# Shaping a nanobody against a sulfur carrier protein

The target is the sulfur carrier subunit of molybdopterin synthase, from an unclassified Chloroflexota bacterium. The binding site centers on a short helix and its neighboring loops.

Target sequence: MIVHVRLHTTLRKETPQGVIDRLDLELEPGATVAEVLARLEIRPRGGSVLMAVNGKLVKGDHGLDDGDELRLVPSVSGG

Starting nanobody: DVQLQASGGGSVQAGGSLRLSCVASQNTEDFYFMGWYRQVPGSQRERVALIVDDSERYAGSVEGRFTISRDNAKNSIYLQMNNLKPEDSAVYYCRAYDDGDYWGQGTQVTVSS

This is the structural model for those sequences.
Amino acid sequence: MIVHVRLHTTLRKETPQGVIDRLDLELEPGATVAEVLARLEIRPRGGSVLMAVNGKLVKGDHGLDDGDELRLVPSVSGG
Amino acid sequence: DVQLQASGGGSVQAGGSLRLSCVASQNTEDFYFMGWYRQVPGSQRERVALIVDDSERYAGSVEGRFTISRDNAKNSIYLQMNNLKPEDSAVYYCRAYDDGDYWGQGTQVTVSS
């Protein structure tokens, strides 16, 4: 299945060709948001990551479906 | 430095049971998620079961037959595998993720018909 990932602020990836703020991931059926974080090497150390699927806030155990849009935003409320 | 030690694999007849253990070098509650993956030769590793925030998730092919659990006093997770089938034969790996992505060395499970 394909999931459309949107990366915000400090989660964006810098490359020699520029900043990557979106990508499509091919995942096994039943993959969770937590597994996407691991795939993208996003570490939830001490800071929170807000996660939204199709505009709704979710937790890492949320199962993804084909064509879902996953937005990942660093939590800055304690900063 | 995190280390994971998986054990409990072996050979069993179809319909049988096995319990896998994975001992971590730190408290299992410190990880964002832990779980079990498996791999047959020539294929990618596939998710079998995960614990994320106290929620358990299973692959459809094992749901109802496999149970993941955690024992924080022993820094361990387990995979109870019941009603085993020949297609469950694989190397089973435990995984933990938080500050890094850690994998155990794997334990072989072989199910004979």

Numbering runs sequentially along each chain, not by an antibody scheme. Every structure and binding effect here is computed rather than measured.

At the start, the binder's CDR1 and CDR3 loops meet the target's helix at Ala34, Leu37 and Ala38, and the loop beyond it. CDR2 reaches toward target Asp61, while framework residues engage target Glu35. Each trial mutates the current lead, the best binder so far, and only improvements are carried forward.

## Trial 1: Positions 30 and 56

Might the Asp30Glu and Glu56Ile variant be expected to bind more poorly? No; it should bind better, and it becomes the current lead. Neither original residue holds a steady contact. Now Glu30 hydrogen-bonds through its backbone to target Arg45, while binder Asp99 loses its salt bridge to that arginine. Ile56 makes no lasting contact, but neither mutation can be credited alone.

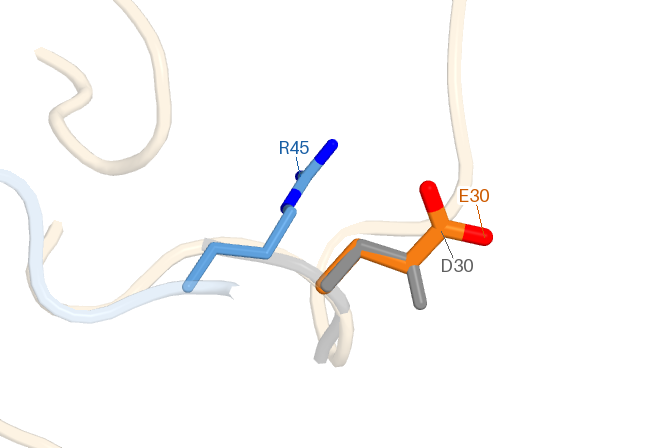
Asp30Glu beside target Arg45, with the old side chain gray, the new one orange and the target blue. In every panel, a dashed line is a polar contact in that particular model; the discussion ignores those that don't recur across predictions.

## Trial 2: Positions 30 and 52

Do Glu30Gln and Val52Thr affect binding? They seem to: predicted binding weakens sharply, with no reliable placement of the binder. Val52 rests against target Ala34, Gly60 and Asp61. Threonine is similar in shape, but its hydroxyl may be costly to bury. The lost charge at binder position 30 could also matter.

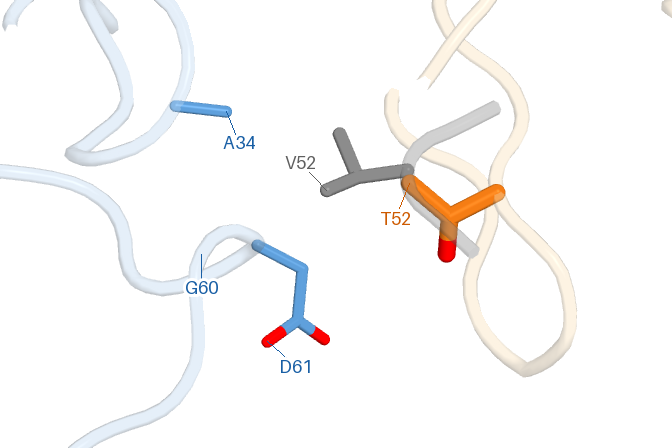
Val52Thr, overlaid on the earlier pose, with target Ala34, Gly60 and Asp61.

## Trial 3: Position 99

Will Asp99Gly let the binder engage more strongly? Yes, the prediction is stronger, and this becomes the current lead. Asp99 touches target Arg43 and hydrogen-bonds to it through its own backbone, whereas glycine only grazes it. The contacts don't explain the gain; perhaps glycine's flexibility relaxes CDR3.

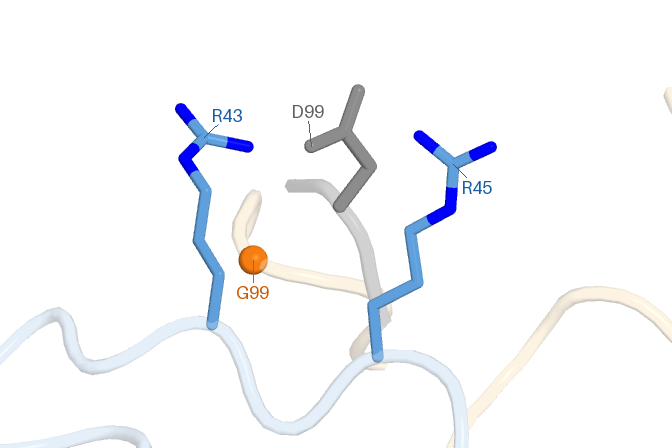
Asp99Gly with target Arg43 and Arg45.

## Trial 4: Positions 33, 98 and 99

Might Phe33Met, Asp98Gly and Gly99Asp be expected to weaken binding? Yes, poorer binding is expected. Met33 keeps phenylalanine's contacts with target Ala34 and Glu35 but loses Ala38, so a ring may cover the helix better. Binder position 98 skims target Arg43 either way. Asp99 regains its hydrogen bond and its salt bridge to target Arg45, but these do not rescue the variant.

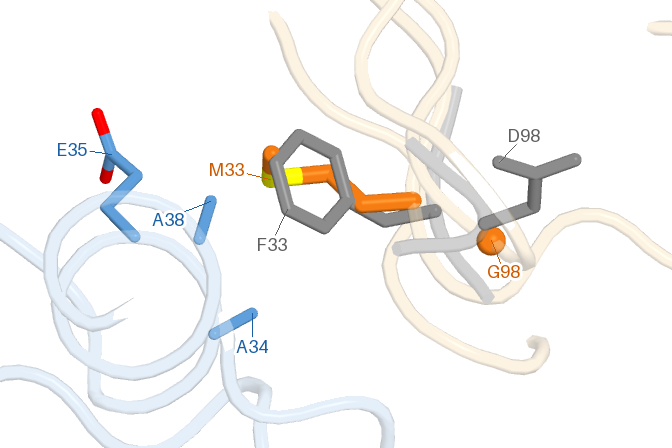
Phe33Met and Asp98Gly with target Ala34, Glu35 and Ala38.

## Trial 5: Positions 28, 57 and 101

Do Thr28Ile, Arg57Asn and Asp101His change how the binder binds? They seem to: predicted binding improves greatly, and all three enter the current lead. The compact Asn57 keeps arginine's hydrogen bond to the target's Asp61 backbone and also nestles against that residue and Thr32. His101 rests on target Ala38, which aspartate only brushed. Binder position 28 still has no steady contact.

Elsewhere, binder Glu30 now bonds through its backbone to target Arg43, binder Arg47 and Tyr97 gain packing with target Thr32 and Ile42 respectively, and binder Ser55 loses its hydrogen bond to target Asp61. A snugger fit may explain the gain, though no single mutation is isolated.

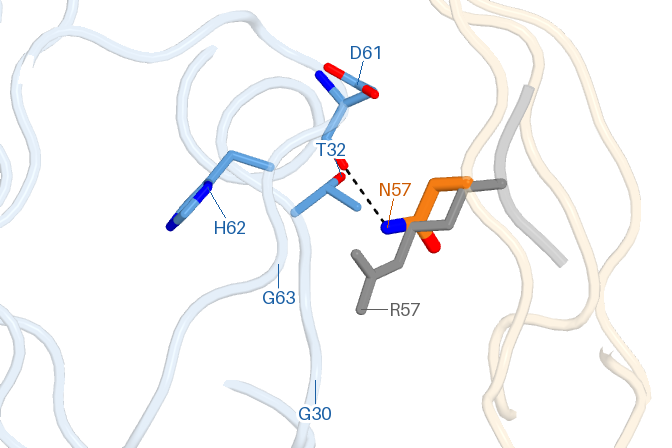
Arg57Asn with target Thr32, Asp61 and their neighbors.

## Trial 6: Positions 32 and 95

Will Tyr32Asp and Arg95His tighten binding? No, it is predicted to be far weaker, with no trustworthy arrangement. Tyr32 spans target Ala34, Leu37, Arg43 and Pro44, a largely nonpolar patch that probably suits a small carboxylate poorly. Arg95 has only glancing contact with target Glu35 and Ala38, but its replacement may contribute.

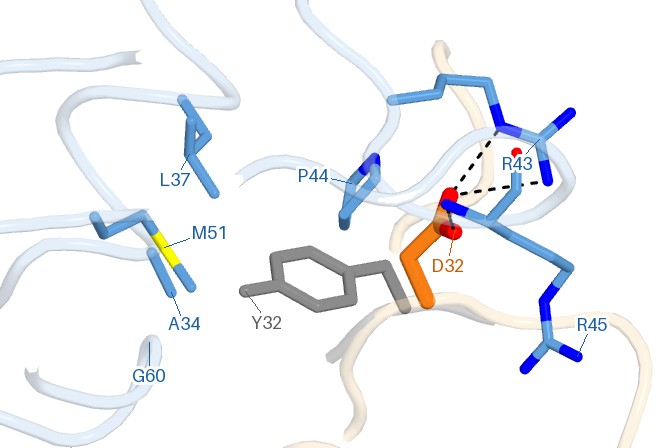
Tyr32Asp with target Ala34, Leu37, Arg43 and Pro44.

## Trial 7: Positions 31 and 32

Might the Phe31Tyr and Tyr32Thr variant bind more poorly? Yes, much poorer binding is expected, and its placement is uncertain. Phe31 only brushes target Arg43, so the likelier cause is that threonine cannot cover the patch beneath Tyr32.

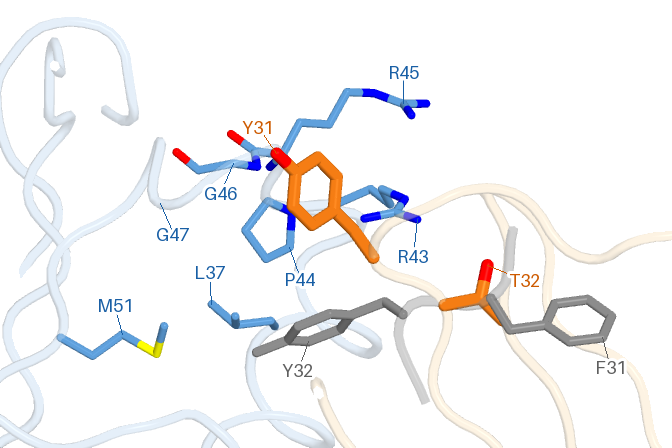
Tyr32Thr and Phe31Tyr, overlaid on the earlier pose, near target Leu37, Arg43 and Pro44.

## Trial 8: Positions 57, 95 and 97

Do Asn57Asp, Arg95Pro and Tyr97Asn affect binding? They seem to: predicted binding falls steeply, and the binder docks differently. Tyr97's packing against target Ala38, Ile42 and Arg43 disappears, along with its hydrogen bond to the Ile42 backbone. Asn97 just reaches target His8, Asp57 moves to target Leu50 and Leu57, and Pro95 holds no steady contact. Losing the ring, or kinking the backbone with proline, could drive the shift.

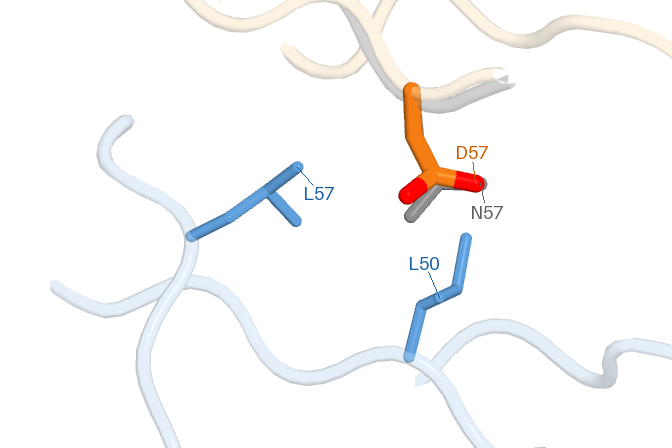
Asn57Asp with target Leu50 and Leu57, the old binder overlaid on the new pose.

## Trial 9: Positions 33, 55 and 101

Will Phe33Ser, Ser55Asp and His101Gln strengthen the hold? No, it should be far weaker, and no dependable complex emerges. The binder gives up two rings that lie on target Ala38, while Asp55 would bring a like charge beside target Asp61. Any of these could hurt.

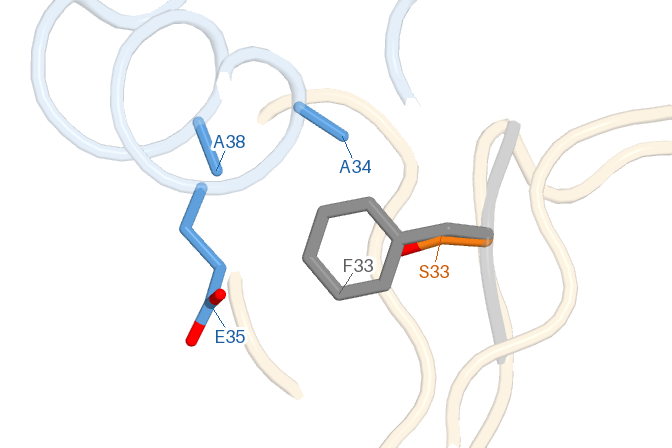
Phe33Ser, overlaid on the earlier pose, with target Ala34, Glu35 and Ala38.

## Trial 10: Positions 32 and 57

Might Tyr32Leu and Asn57Thr be expected to impair binding? Yes, severely, leaving the docking unresolved. Leucine is nonpolar but lacks tyrosine's flat face, and threonine may be too short to bond to the target's Asp61 backbone.

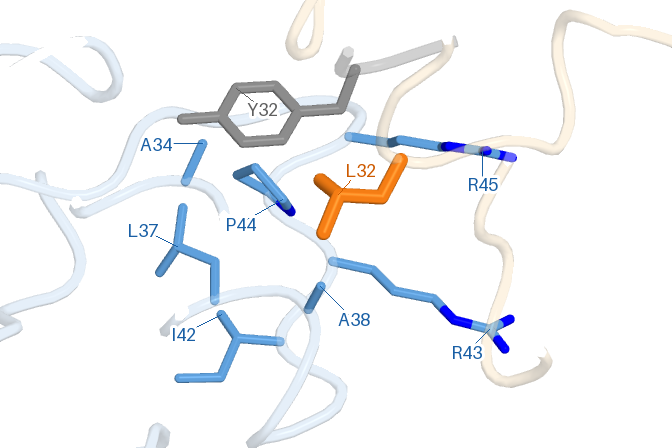
Tyr32Leu with target Ala34, Leu37, Arg43 and Pro44.

## Trial 11: Positions 31, 32 and 97

Do Phe31Tyr, Tyr32Trp and Tyr97Phe make a difference? They seem to: predicted binding drops greatly, without a convincing pose. All three positions stay aromatic, so rings alone are not enough. Tryptophan may crowd the patch around target Leu37, and Phe97 lacks the hydroxyl that presumably bonds to the target's Ile42 backbone.

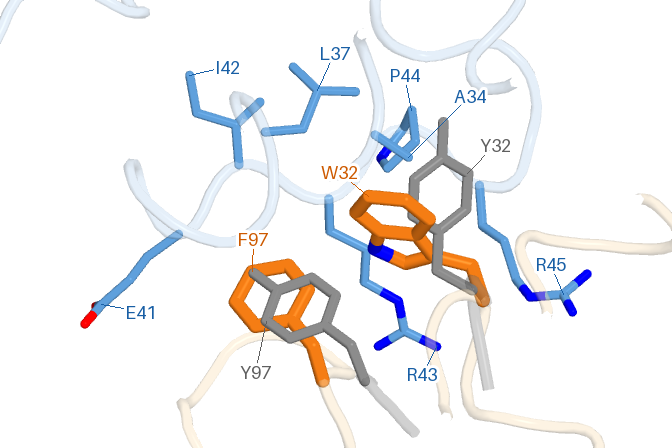
Tyr32Trp and Tyr97Phe with target Leu37, Ile42, Arg43 and Pro44.

## Trial 12: Positions 50, 56 and 98

Will Leu50Phe, Ile56Val and Asp98Leu let the binder engage more strongly? No, far less strongly by prediction, and it finds no clear position. Ile56 and Asp98 only skim the target. Leu50 sits against target Glu35, where a bulkier ring might disturb the framework's polar contacts.

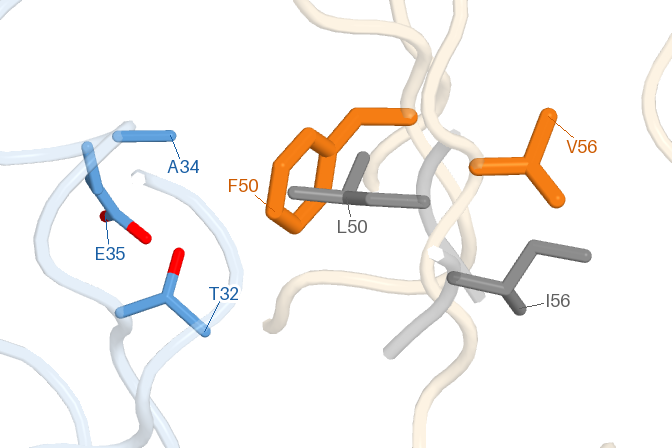
Leu50Phe and Ile56Val with target Thr32, Ala34 and Glu35.

## Trial 13: Position 101

Might the His101Val variant bind more poorly? Yes, much poorer binding is expected. Valine loses histidine's contact with target Ala38, and binder Glu30, Asn57 and Tyr97 each lose an interaction too. New bonds from binder Glu29, Phe31 and Asp53 to target Arg45 do not compensate. This lone mutation suggests that histidine helps seat the whole interface.

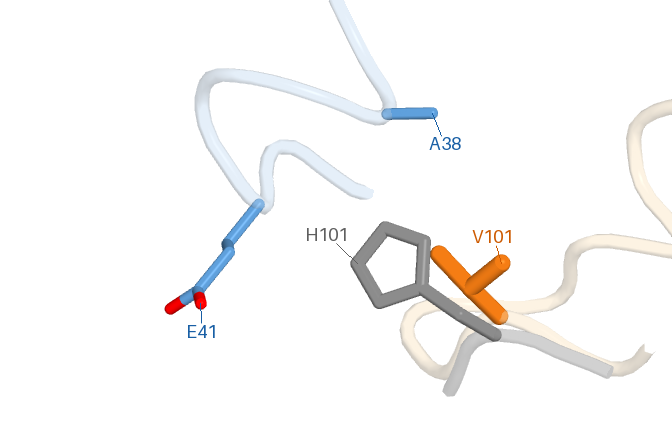
His101Val with target Ala38 and Glu41.

## Trial 14: Positions 31 and 99

Do Phe31His and Gly99Gln affect binding? They seem to: predicted binding weakens greatly, and the pose becomes doubtful. Both original residues merely graze target Arg43, so contacts explain little. They may instead support the shapes of their loops.

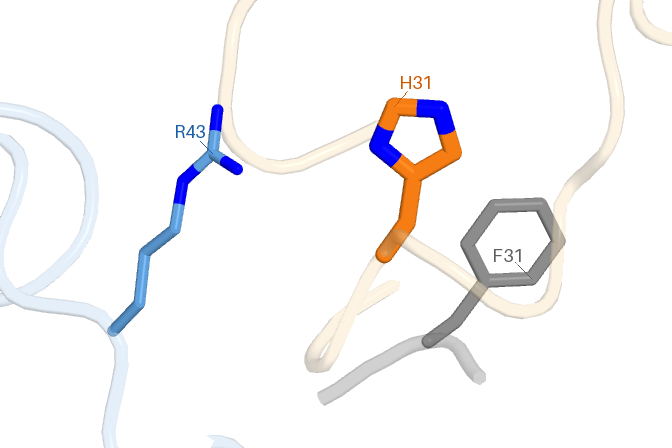
Phe31His with target Arg43.

## Trial 15: Position 52

Will Val52Arg strengthen binding? No, it is predicted to weaken sharply, with no credible docking. Arginine might seem a good partner for target Asp61, but valine's space beside target Ala34 and Gly60 probably cannot take a long, charged chain.

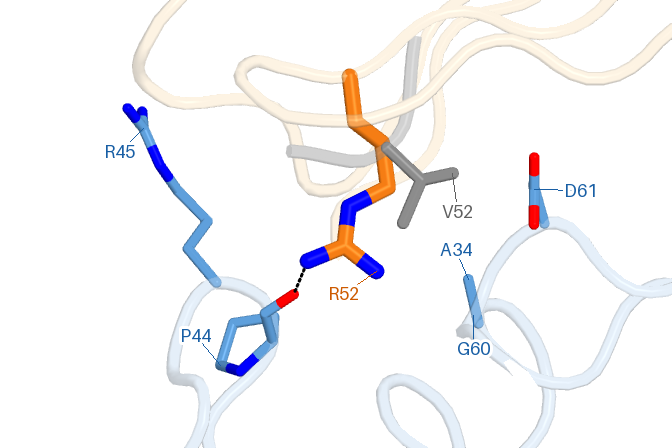
Val52Arg with target Ala34, Gly60 and Asp61.

## Trial 16: Positions 30, 31 and 50

Might Glu30Tyr, Phe31Glu and Leu50Tyr be expected to weaken binding? Yes, greatly, and the binder cannot be placed reliably. Another ring at binder position 50 may crowd target Glu35, although the CDR1 changes could also upset Glu30's backbone bond to target Arg43.

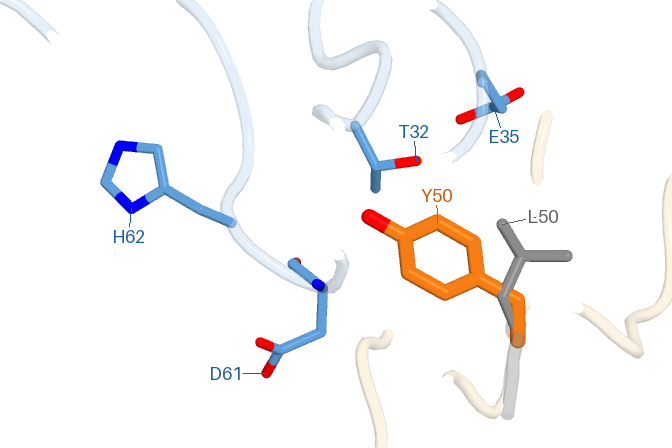
Leu50Tyr, overlaid on the earlier pose, with target Thr32, Glu35 and Asp61.

## Trial 17: Positions 32 and 52

Do Tyr32Asn and Val52Met alter binding? They seem to: predicted binding is far worse, with the arrangement unsettled. Both original residues touch target Ala34. Asparagine probably covers too little of the helix, while methionine may overfill valine's space.

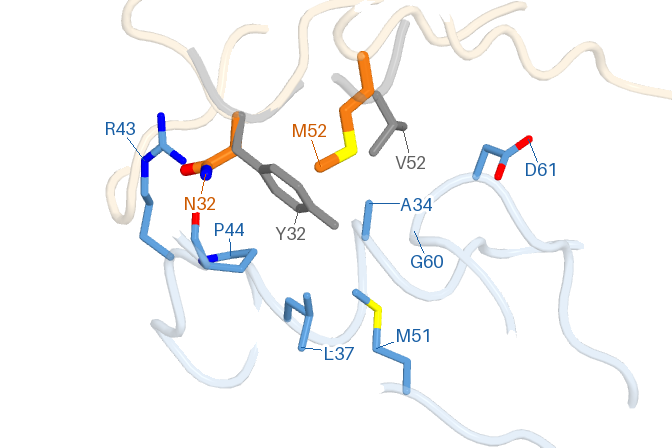
Tyr32Asn and Val52Met, overlaid on the earlier pose, with target Ala34, Leu37, Pro44 and Gly60.

## Trial 18: Positions 33, 55 and 57

Will Phe33Tyr, Ser55Leu and Asn57Asp improve the hold? No, it should be much weaker, and no firm pose appears. Asp57 cannot donate a side-chain hydrogen bond and may repel target Asp61. Leu55 adds bulk beside that same residue, and Tyr33 brings a hydroxyl near the target's nonpolar alanines.

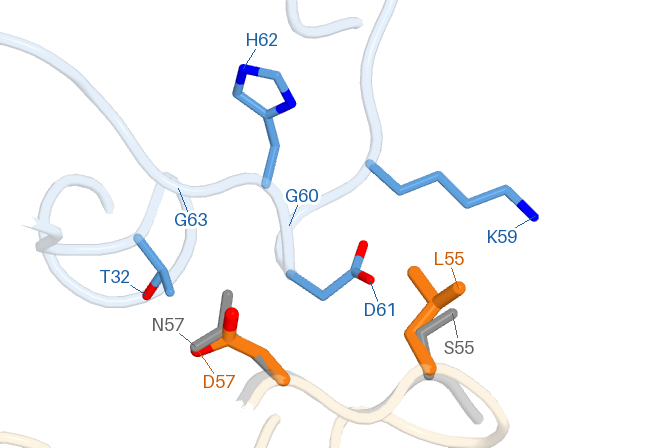
Asn57Asp and Ser55Leu, overlaid on the earlier pose, with target Thr32, Gly60 and Asp61.

## What this target wants from a binder

The best design comes from trial 5 and carries Thr28Ile, Asp30Glu, Glu56Ile, Arg57Asn, Asp99Gly and Asp101His. It is predicted to bind far better than the start, with moderate confidence in its interface.

Final nanobody: DVQLQASGGGSVQAGGSLRLSCVASQNIEEFYFMGWYRQVPGSQRERVALIVDDSINYAGSVEGRFTISRDNAKNSIYLQMNNLKPEDSAVYYCRAYDGGHYWGQGTQVTVSS

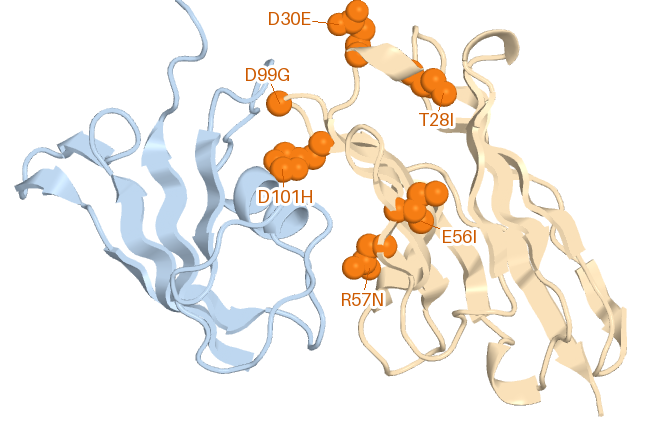
The final complex, with the target pale blue, the binder pale orange and the changed side chains as orange spheres.

The predictions favor well-fitted rings over the target's helix and following loop: binder Tyr32 across Ala34, Leu37 and Pro44, binder Phe33 and His101 on Ala38, and binder Tyr97 bonding to the Ile42 backbone. Target Glu35 is served by the binder's Arg47 salt bridge and Tyr37 hydrogen bond, neither tested by mutation, with Leu50 alongside. Near target Asp61, the predictions favor a small nonpolar Val52 and compact, neutral Ser55 and Asn57. Beside target Arg43, they favor binder Gly99 and keep Glu30's backbone bond.

They disfavor replacing those rings, adding bulk at binder positions 50 and 52, putting acids next to target Asp61, and trading helix packing for bonds to target Arg45. Only Asp99Gly, His101Val and Val52Arg are tested alone, so the other preferences remain inferences from combined mutations.